The target was a DUF6881 domain-containing protein from Alphaproteobacteria.

Target sequence: MAEHSYIRVRWLHTSPDDPVDLWSELDADREEVRKVEIWSDGRVGYASIAGEVGGTCLGEVPVPALHEINLVPQFQAETITNADFEMCWIDAIRRD

Starting minibinder, 64 residues: MSEEKEKKIREIVKIAVEILKGKKESMFDRILLVALLVIRNGLYDAEFIRRGIELYREEMKKKR

In silico complex, binder last:
């Protein structure tokens, strides 16, 4: 059954080269299975085992616990629901 | 920032480069590792974290 977790990380910076909003679906080992990255200009990248679009890729290293991510002043990480992630995912893949 | 802290941050960045060598990771995930290594080495101020990230990005440009 779904032992996946879903997180959202806001990345506080002023660089146009890096995403500002990151949405991730993680499996039980905290490895990424789907990911959406959003840049300040509205550009979107996404990734899954089916493919990678917009320069976004699935990492090979498990994602640290939220409390560790939140130690970094530039990051604001939170748990989100499956439904929240699905809405973000559908929006990303439907962008032509 | 002191010369001592700058040297320590440079050593941390080298460690991060080695850990991530050959791995497929997004820039976010790479930067998160660098930041956490800086923090775990007792360098909590945002200045040190920012410097570590800056140095890591410089190292990645050299790898082209």
């Amino acid at each position: 059954m779904a032992e996946h977790s879903y997180i959202r990380v806001r990345w506080l910076h002023t660089s146009p080269d890096d995403p500002v909003d990151l949405w991730s679906e993680l499996d039980a080992d905290r490895e990424e299975v789907r990911k959406v990255e959003i840049w300040s200009d509205g550009r979107v990248g996404y990734a899954s085992i089916a493919g990678e679009v917009g320069g976004t890729c699935l990492g090979e290293v498990p994602v640290p616990a939220l409390h560790e991510i939140n130690l970094v002043p530039q990051f604001q990480a939170e748990t989100i629901t499956n439904a929240d992630f699905e809405m973000c995912w559908i929006d990303a893949i439907r962008r032509d | 920032m002191s010369e001592e802290k700058e040297k320590k941050i440079r050593e941390i960045v080298k460690i991060a480069v080695e850990i991530l060598k050959g791995k497929k990771e997004s820039m976010f995930d790479r930067i998160l590792l660098v930041a956490l290594l800086v923090i775990r080495n007792g360098l909590y101020d945002a200045e040190f974290i920012r410097r570590g990230i800056e140095l890591y990005r410089e190292e990645m440009k050299k790898k082209r």

All structures and binding outcomes here were predictions, and none was checked by experiment.

The first mutant carried p.Leu32Tyr in the binder's second helix and was inferior by the score, so the starting design remained the baseline. Leu32 had rested against target Pro64, Ile69 and Phe75, a hydrophobic group well suited to an aliphatic side chain. The tyrosine version could not be placed reliably on the target, leaving no new contacts to compare. Its larger ring and polar hydroxyl may have been hard to accommodate.

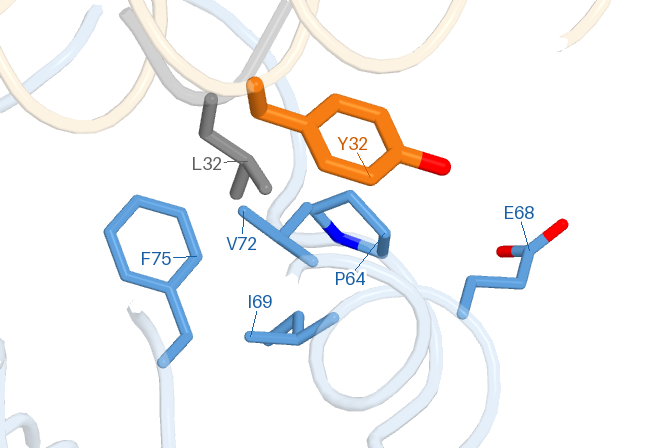
Binder swap p.Leu32Tyr, with the old side chain in gray, the new one in orange, and target residues including Pro64, Ile69 and Phe75 in blue. Dashes in these pictures mark polar contacts in a single prediction; the description keeps to bonds found in a majority of the models.

With p.Glu25Leu, in the binder loop leading into helix 2, computed binding went up, and this mutant became the baseline. Glu25 had lain along target Gly59, Glu60 and Val61, hydrogen bonding to the backbone of the latter two. Leucine gave up those bonds and touched only Gly59 and Val61, while binder Leu36 gained contact with target Glu68. Placing a nonpolar group by the valine and removing a negative charge near target Glu60 probably outweighed the lost bonds.

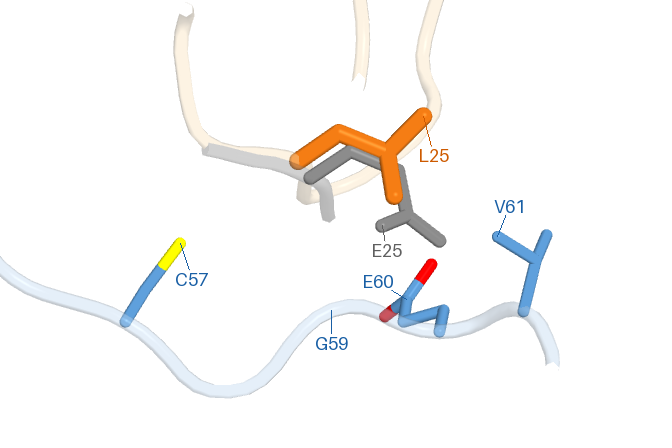
Binder swap p.Glu25Leu beside target Cys57, Gly59, Glu60 and Val61.

The helix 2 swap p.Arg40Ile lowered computed binding and was dropped. Binder Arg40 had formed a salt bridge with target Glu68 in the starting design but only grazed it in the baseline. Isoleucine made no lasting contact with the target. Even a loose attraction between opposite charges may have been useful, although so faint a contact offered only a weak explanation.

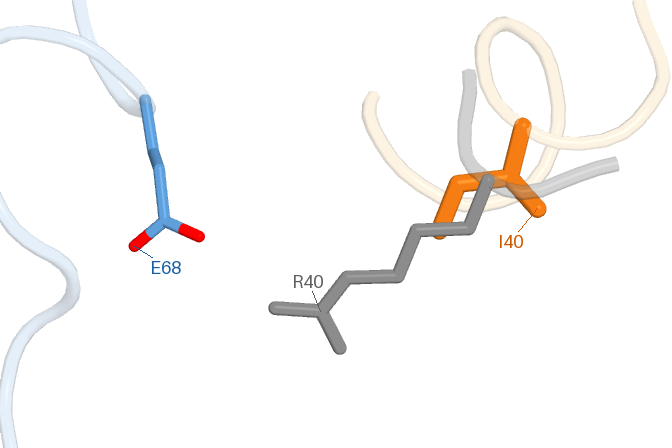
Binder swap p.Arg40Ile with target Glu68.

Two swaps in helix 3, p.Ala46Phe and p.Ile49Tyr, together proved inferior by the score, and neither was kept. Both original residues had leaned on target Pro73. Phe46 lost that contact, whereas Tyr49 retained it and also reached target Val72. Aromatic rings may have been too bulky for a close fit around the proline, but their separate effects were unknown.

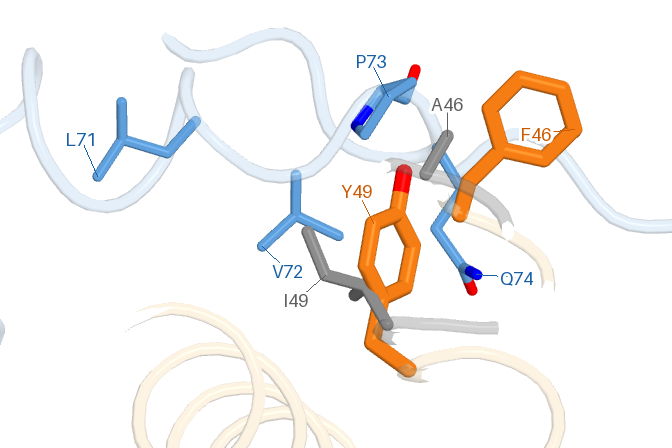
Binder swaps p.Ala46Phe and p.Ile49Tyr near target Leu71, Val72, Pro73 and Gln74.

Computed binding went down with p.Ile39Arg in helix 2, leaving the baseline as it was. Both isoleucine and arginine touched target Leu71, so the contacts alone did not explain the difference. A compact hydrophobic side chain was plausibly a better partner for that leucine than a long, flexible, charged one.

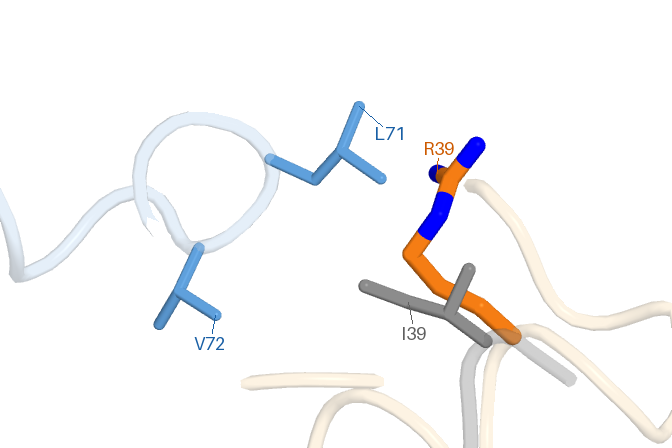
Binder swap p.Ile39Arg beside target Leu71 and Val72.

A mutant combining p.Leu36Lys and p.Ile39Tyr, both in helix 2, was inferior by the score and was set aside. Binder Leu36 had packed against target Pro64 and Glu68, but lysine found no stable partner, despite the nearby acid. Tyr39 still met target Leu71. Farther off, binder Met27 gained contact with target Trp11, while the loop loosened: binder Lys24 lost its packing and backbone-to-backbone hydrogen bond with target Glu60, and binder Leu25 left target Gly59. Lost packing at position 36 was a plausible cause, though the tyrosine could also have contributed.

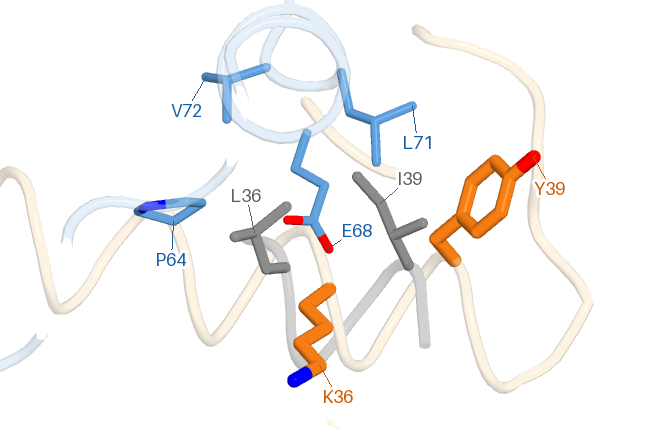
Binder swaps p.Leu36Lys and p.Ile39Tyr with target Pro64, Glu68, Leu71 and Val72.

Near the start of helix 2, p.Phe28Ala was superior by the score and entered the baseline. The phenylalanine ring had touched target Val9, Trp11, Leu22 and Phe75, of which alanine kept only Trp11. Elsewhere, binder Lys23 picked up target Val61 and binder Leu36 picked up target Val72, while binder Ala46 lost target Pro73. The ring's many contacts had apparently not meant a good fit, and removing it may have let the helix settle more comfortably.

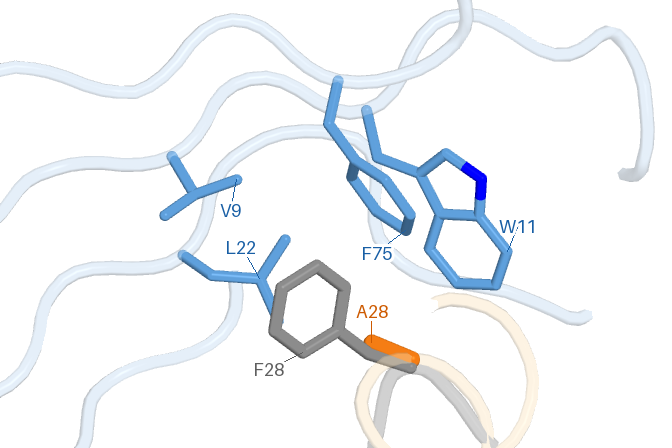
Binder swap p.Phe28Ala among target Val9, Trp11, Leu22 and Phe75.

Pairing p.Asp29Glu in helix 2 with p.Arg50Asn in helix 3 raised computed binding, and both were carried forward. Like the aspartate before it, binder Glu29 formed a salt bridge with target Lys35 while lying near the like charge of target Glu32. Binder position 50 only brushed target Gln74 before and after. Binder Met27 gained contact with target Trp11, and binder Lys23 lost target Val61. The longer acid might have improved the salt bridge geometry, but the contacts gave no clear reason, and neither swap could be credited alone.

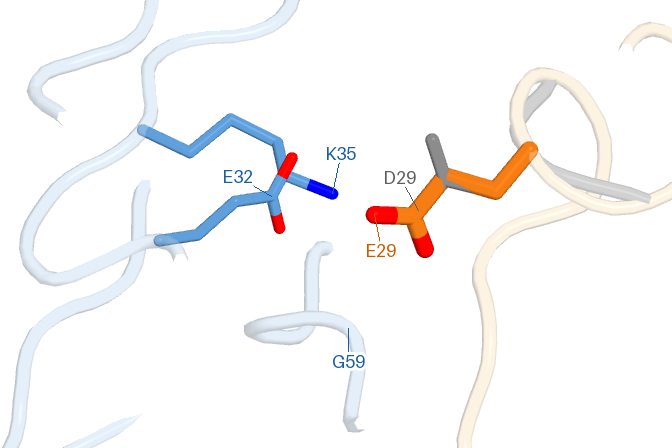
Binder swap p.Asp29Glu with target Glu32, Lys35 and Gly59.

The p.Ile39Trp mutant was inferior by the score and was not retained. Tryptophan met the same target residue as isoleucine, Leu71, so its extra bulk brought no new partner, and a salt bridge gained between binder Arg40 and target Glu68 did not rescue it. Taken with the arginine and tyrosine mutants, this suggested that binder position 39 suited a hydrophobic side chain of modest size.

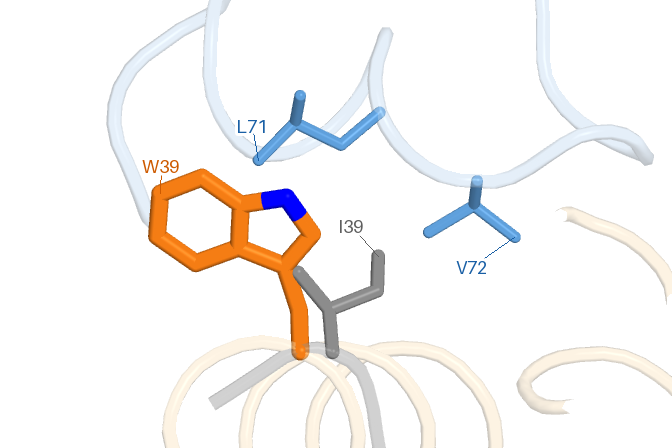
Binder swap p.Ile39Trp next to target Leu71 and Val72.

When p.Ile31Ser and p.Ala35Gly were made together in helix 2, computed binding went up, giving a new baseline. Ser31 preserved the isoleucine's contacts with target Trp11 and Phe75, while Gly35 scarcely reached target Val72, on which alanine had rested. New packing joined binder Ala28 to target Leu22 and binder Leu32 to target Val72, and binder Asn50 formed a hydrogen bond with target Gln74. Serine and glycine usually cost some helix stability, but here the smaller pair may have let neighboring residues approach the target more closely. Their individual shares were not resolved.

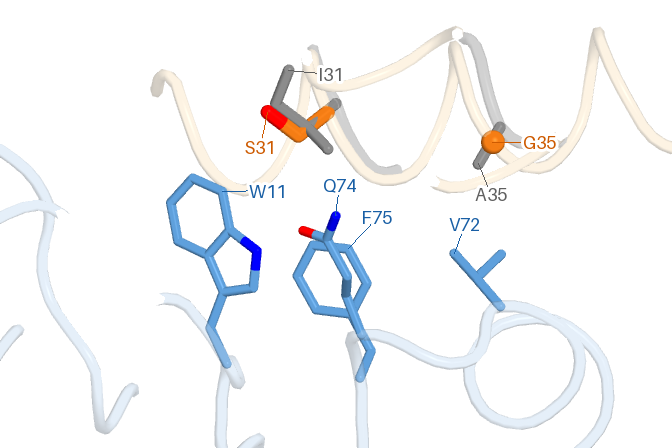
Binder swaps p.Ile31Ser and p.Ala35Gly facing target Trp11, Val72, Gln74 and Phe75.

The combination of p.Ile12Val in helix 1 and p.Asp45Glu in the loop before helix 3 left computed binding about level, and the baseline stood. Neither position engaged the target consistently, before or after. One backbone hydrogen bond from binder Lys24 to target Glu60 disappeared, though their backbone-to-backbone bond remained. The outcome was in keeping with conservative swaps outside the interface.

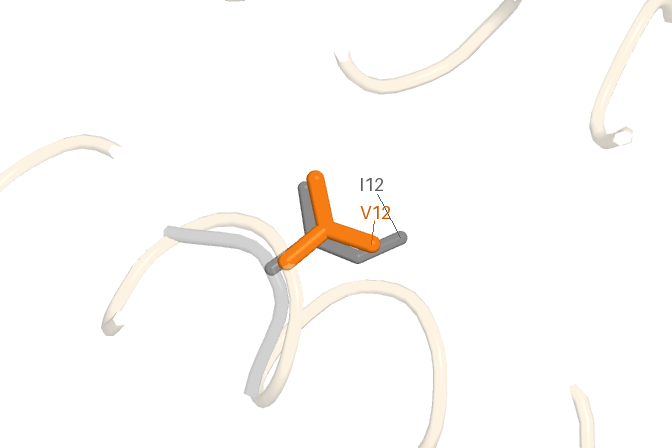
Binder swap p.Ile12Val, with no target residue near enough to be drawn.

A mutant bearing p.Lys7Arg in helix 1 and p.Leu33His in helix 2 was comparable to the baseline by the score and was not adopted. Binder position 7 had no regular target partner with either side chain. Leu33 had only skimmed target Val61 and Pro64, whereas histidine settled against Pro64, without evident benefit.

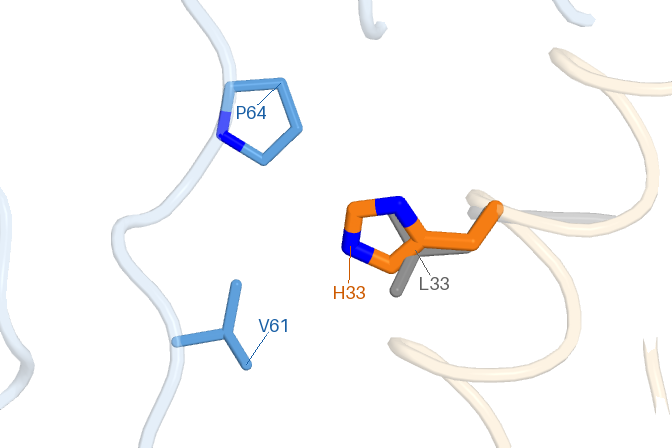
Binder swap p.Leu33His beside target Val61 and Pro64.

On its own, p.Leu33His also left computed binding essentially unchanged, so leucine stayed. Histidine again replaced glancing contacts with firmer packing on target Pro64. This made it unlikely that the helix 1 swap had masked a gain, and suggested that binder position 33 lay at a tolerant edge of the interface.

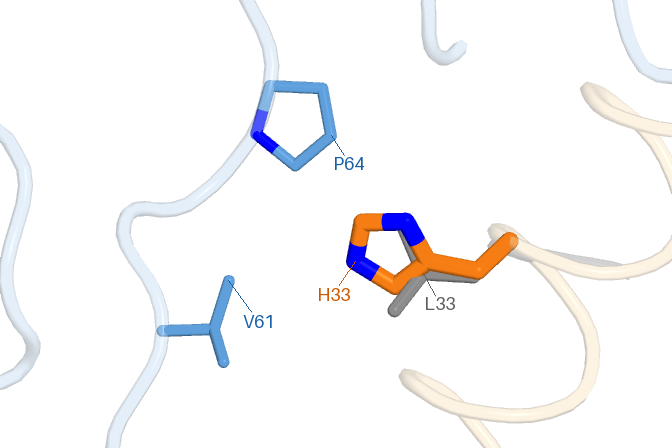
The single binder swap p.Leu33His with target Val61 and Pro64.

The loop reversion p.Leu25Glu sent computed binding down, and the baseline kept leucine. To the leucine's contacts with target Gly59 and Val61, glutamate added packing on Glu60 and hydrogen bonds to the backbone of Glu60 and Val61. However, it also brought its negative charge close to that of target Glu60, and binder Lys24 lost its backbone-to-backbone bond with that residue. Leucine had now been favored in two different backgrounds, supporting the inference that an acid here cost more than its hydrogen bonds returned.

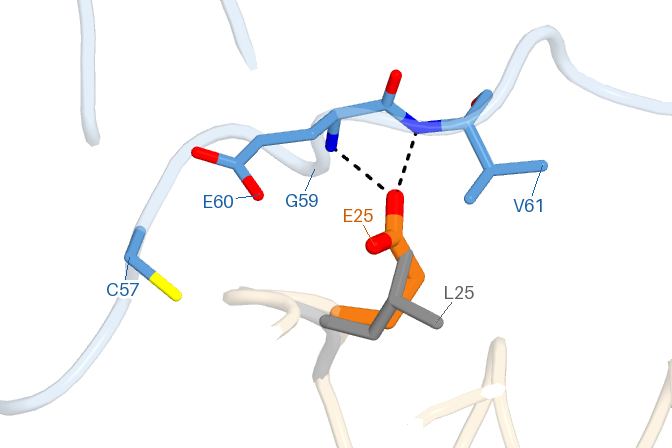
Binder swap p.Leu25Glu along target Cys57, Gly59, Glu60 and Val61.

In helix 3, p.Leu55Ile made no appreciable difference by the score and was not carried forward. Neither side chain held a contact with the target, and exchanging one aliphatic residue for its isomer presumably disturbed the binder little.

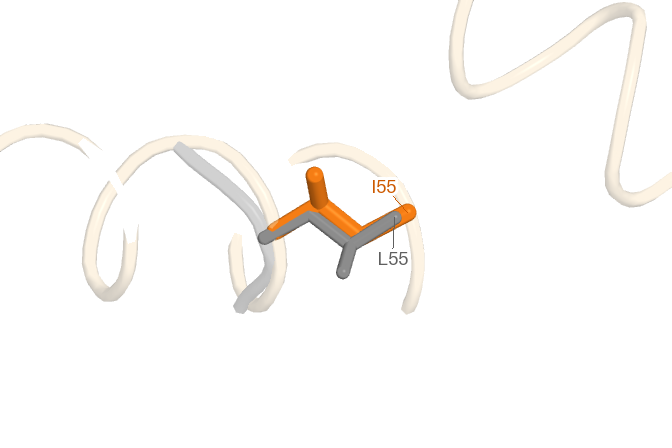
Binder swap p.Leu55Ile, with no target residue within drawing distance.

Computed binding held roughly steady with the loop swap p.Lys24Val, and the baseline was unchanged. Valine lost the lysine's salt bridge with target Glu52 but preserved the packing on target Cys57 and Glu60, along with the backbone hydrogen bonding to Glu60. This position therefore seemed to depend more on its backbone and packing than on its charge.

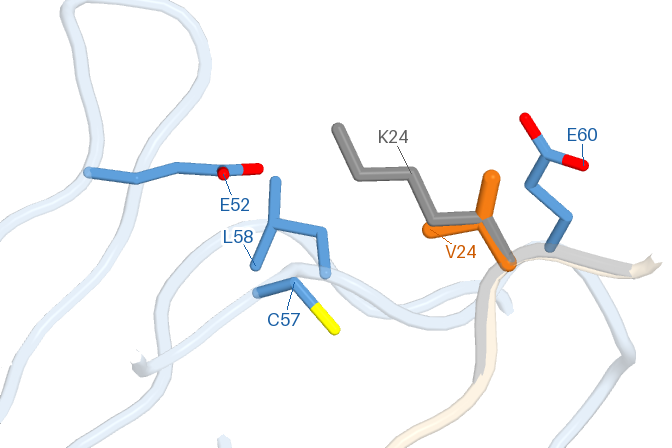
Binder swap p.Lys24Val near target Glu52, Cys57, Leu58 and Glu60.

The helix 2 mutant p.Ser31Trp was far inferior by the score and was discarded. Tryptophan kept the serine's contacts with target Trp11 and Phe75 and added Gln74, and binder Arg40 gained a salt bridge with target Glu68. However, binder Met27 came away from target Asp18, and binder Arg57 from target Trp11. The large indole probably acted as a wedge where the helix needed to lie close, which agreed with the earlier gain when serine replaced isoleucine as part of a pair.

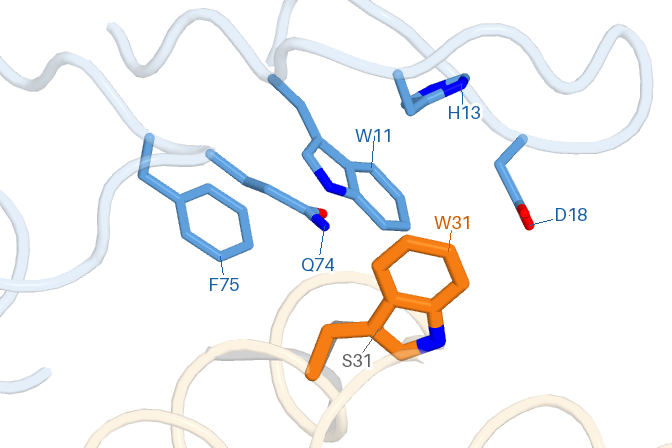
Binder swap p.Ser31Trp among target Trp11, His13, Asp18, Gln74 and Phe75.

The best design overall carried p.Glu25Leu, p.Phe28Ala, p.Asp29Glu, p.Ile31Ser, p.Ala35Gly and p.Arg50Asn. It was far superior to the starting design by the score, and its interface was predicted with confidence.

Final sequence: MSEEKEKKIREIVKIAVEILKGKKLSMAERSLLVGLLVIRNGLYDAEFINRGIELYREEMKKKR

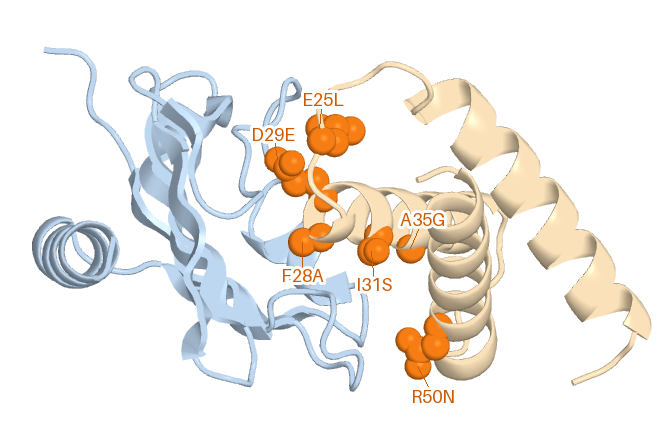
The whole final complex, with the target in pale blue, the binder in pale orange, and side chains that differ from the start as orange spheres.

Against this target, the predictions favored a binder whose second helix combined small residues with medium aliphatic ones. Binder Ala28 and Ser31 suited the surface formed by target Trp11, Leu22 and Phe75, with binder Gly35 opposite target Val72, although only the alanine's benefit was isolated. Leucine was favored at binder position 32, against target Pro64, Ile69, Val72 and Phe75, and isoleucine at 39, against target Leu71. Binder Leu36, spanning target Pro64, Glu68 and Val72, also appeared worth keeping.

In the preceding loop, the predictions favored backbone pairing between binder position 24 and target Glu60, which lysine and valine both supplied, and a nonpolar leucine at 25. In helix 3, binder Ala46 and Ile49 covered target Pro73. Polar links in the final model joined binder Glu29 to target Lys35, binder Asn50 to target Gln74 and binder Arg57 to target Asp18, though none was tested alone.

The predictions argued against large aromatics at binder positions 28, 32, 39 and especially 31, and against glutamate at 25, arginine at 39 and isoleucine in place of Arg40. Lysine at 36 and aromatics at 46 and 49 were disfavored only as parts of paired swaps. Throughout, side chains sized to the target's surface appeared to serve computed binding better than those that simply touched more of it.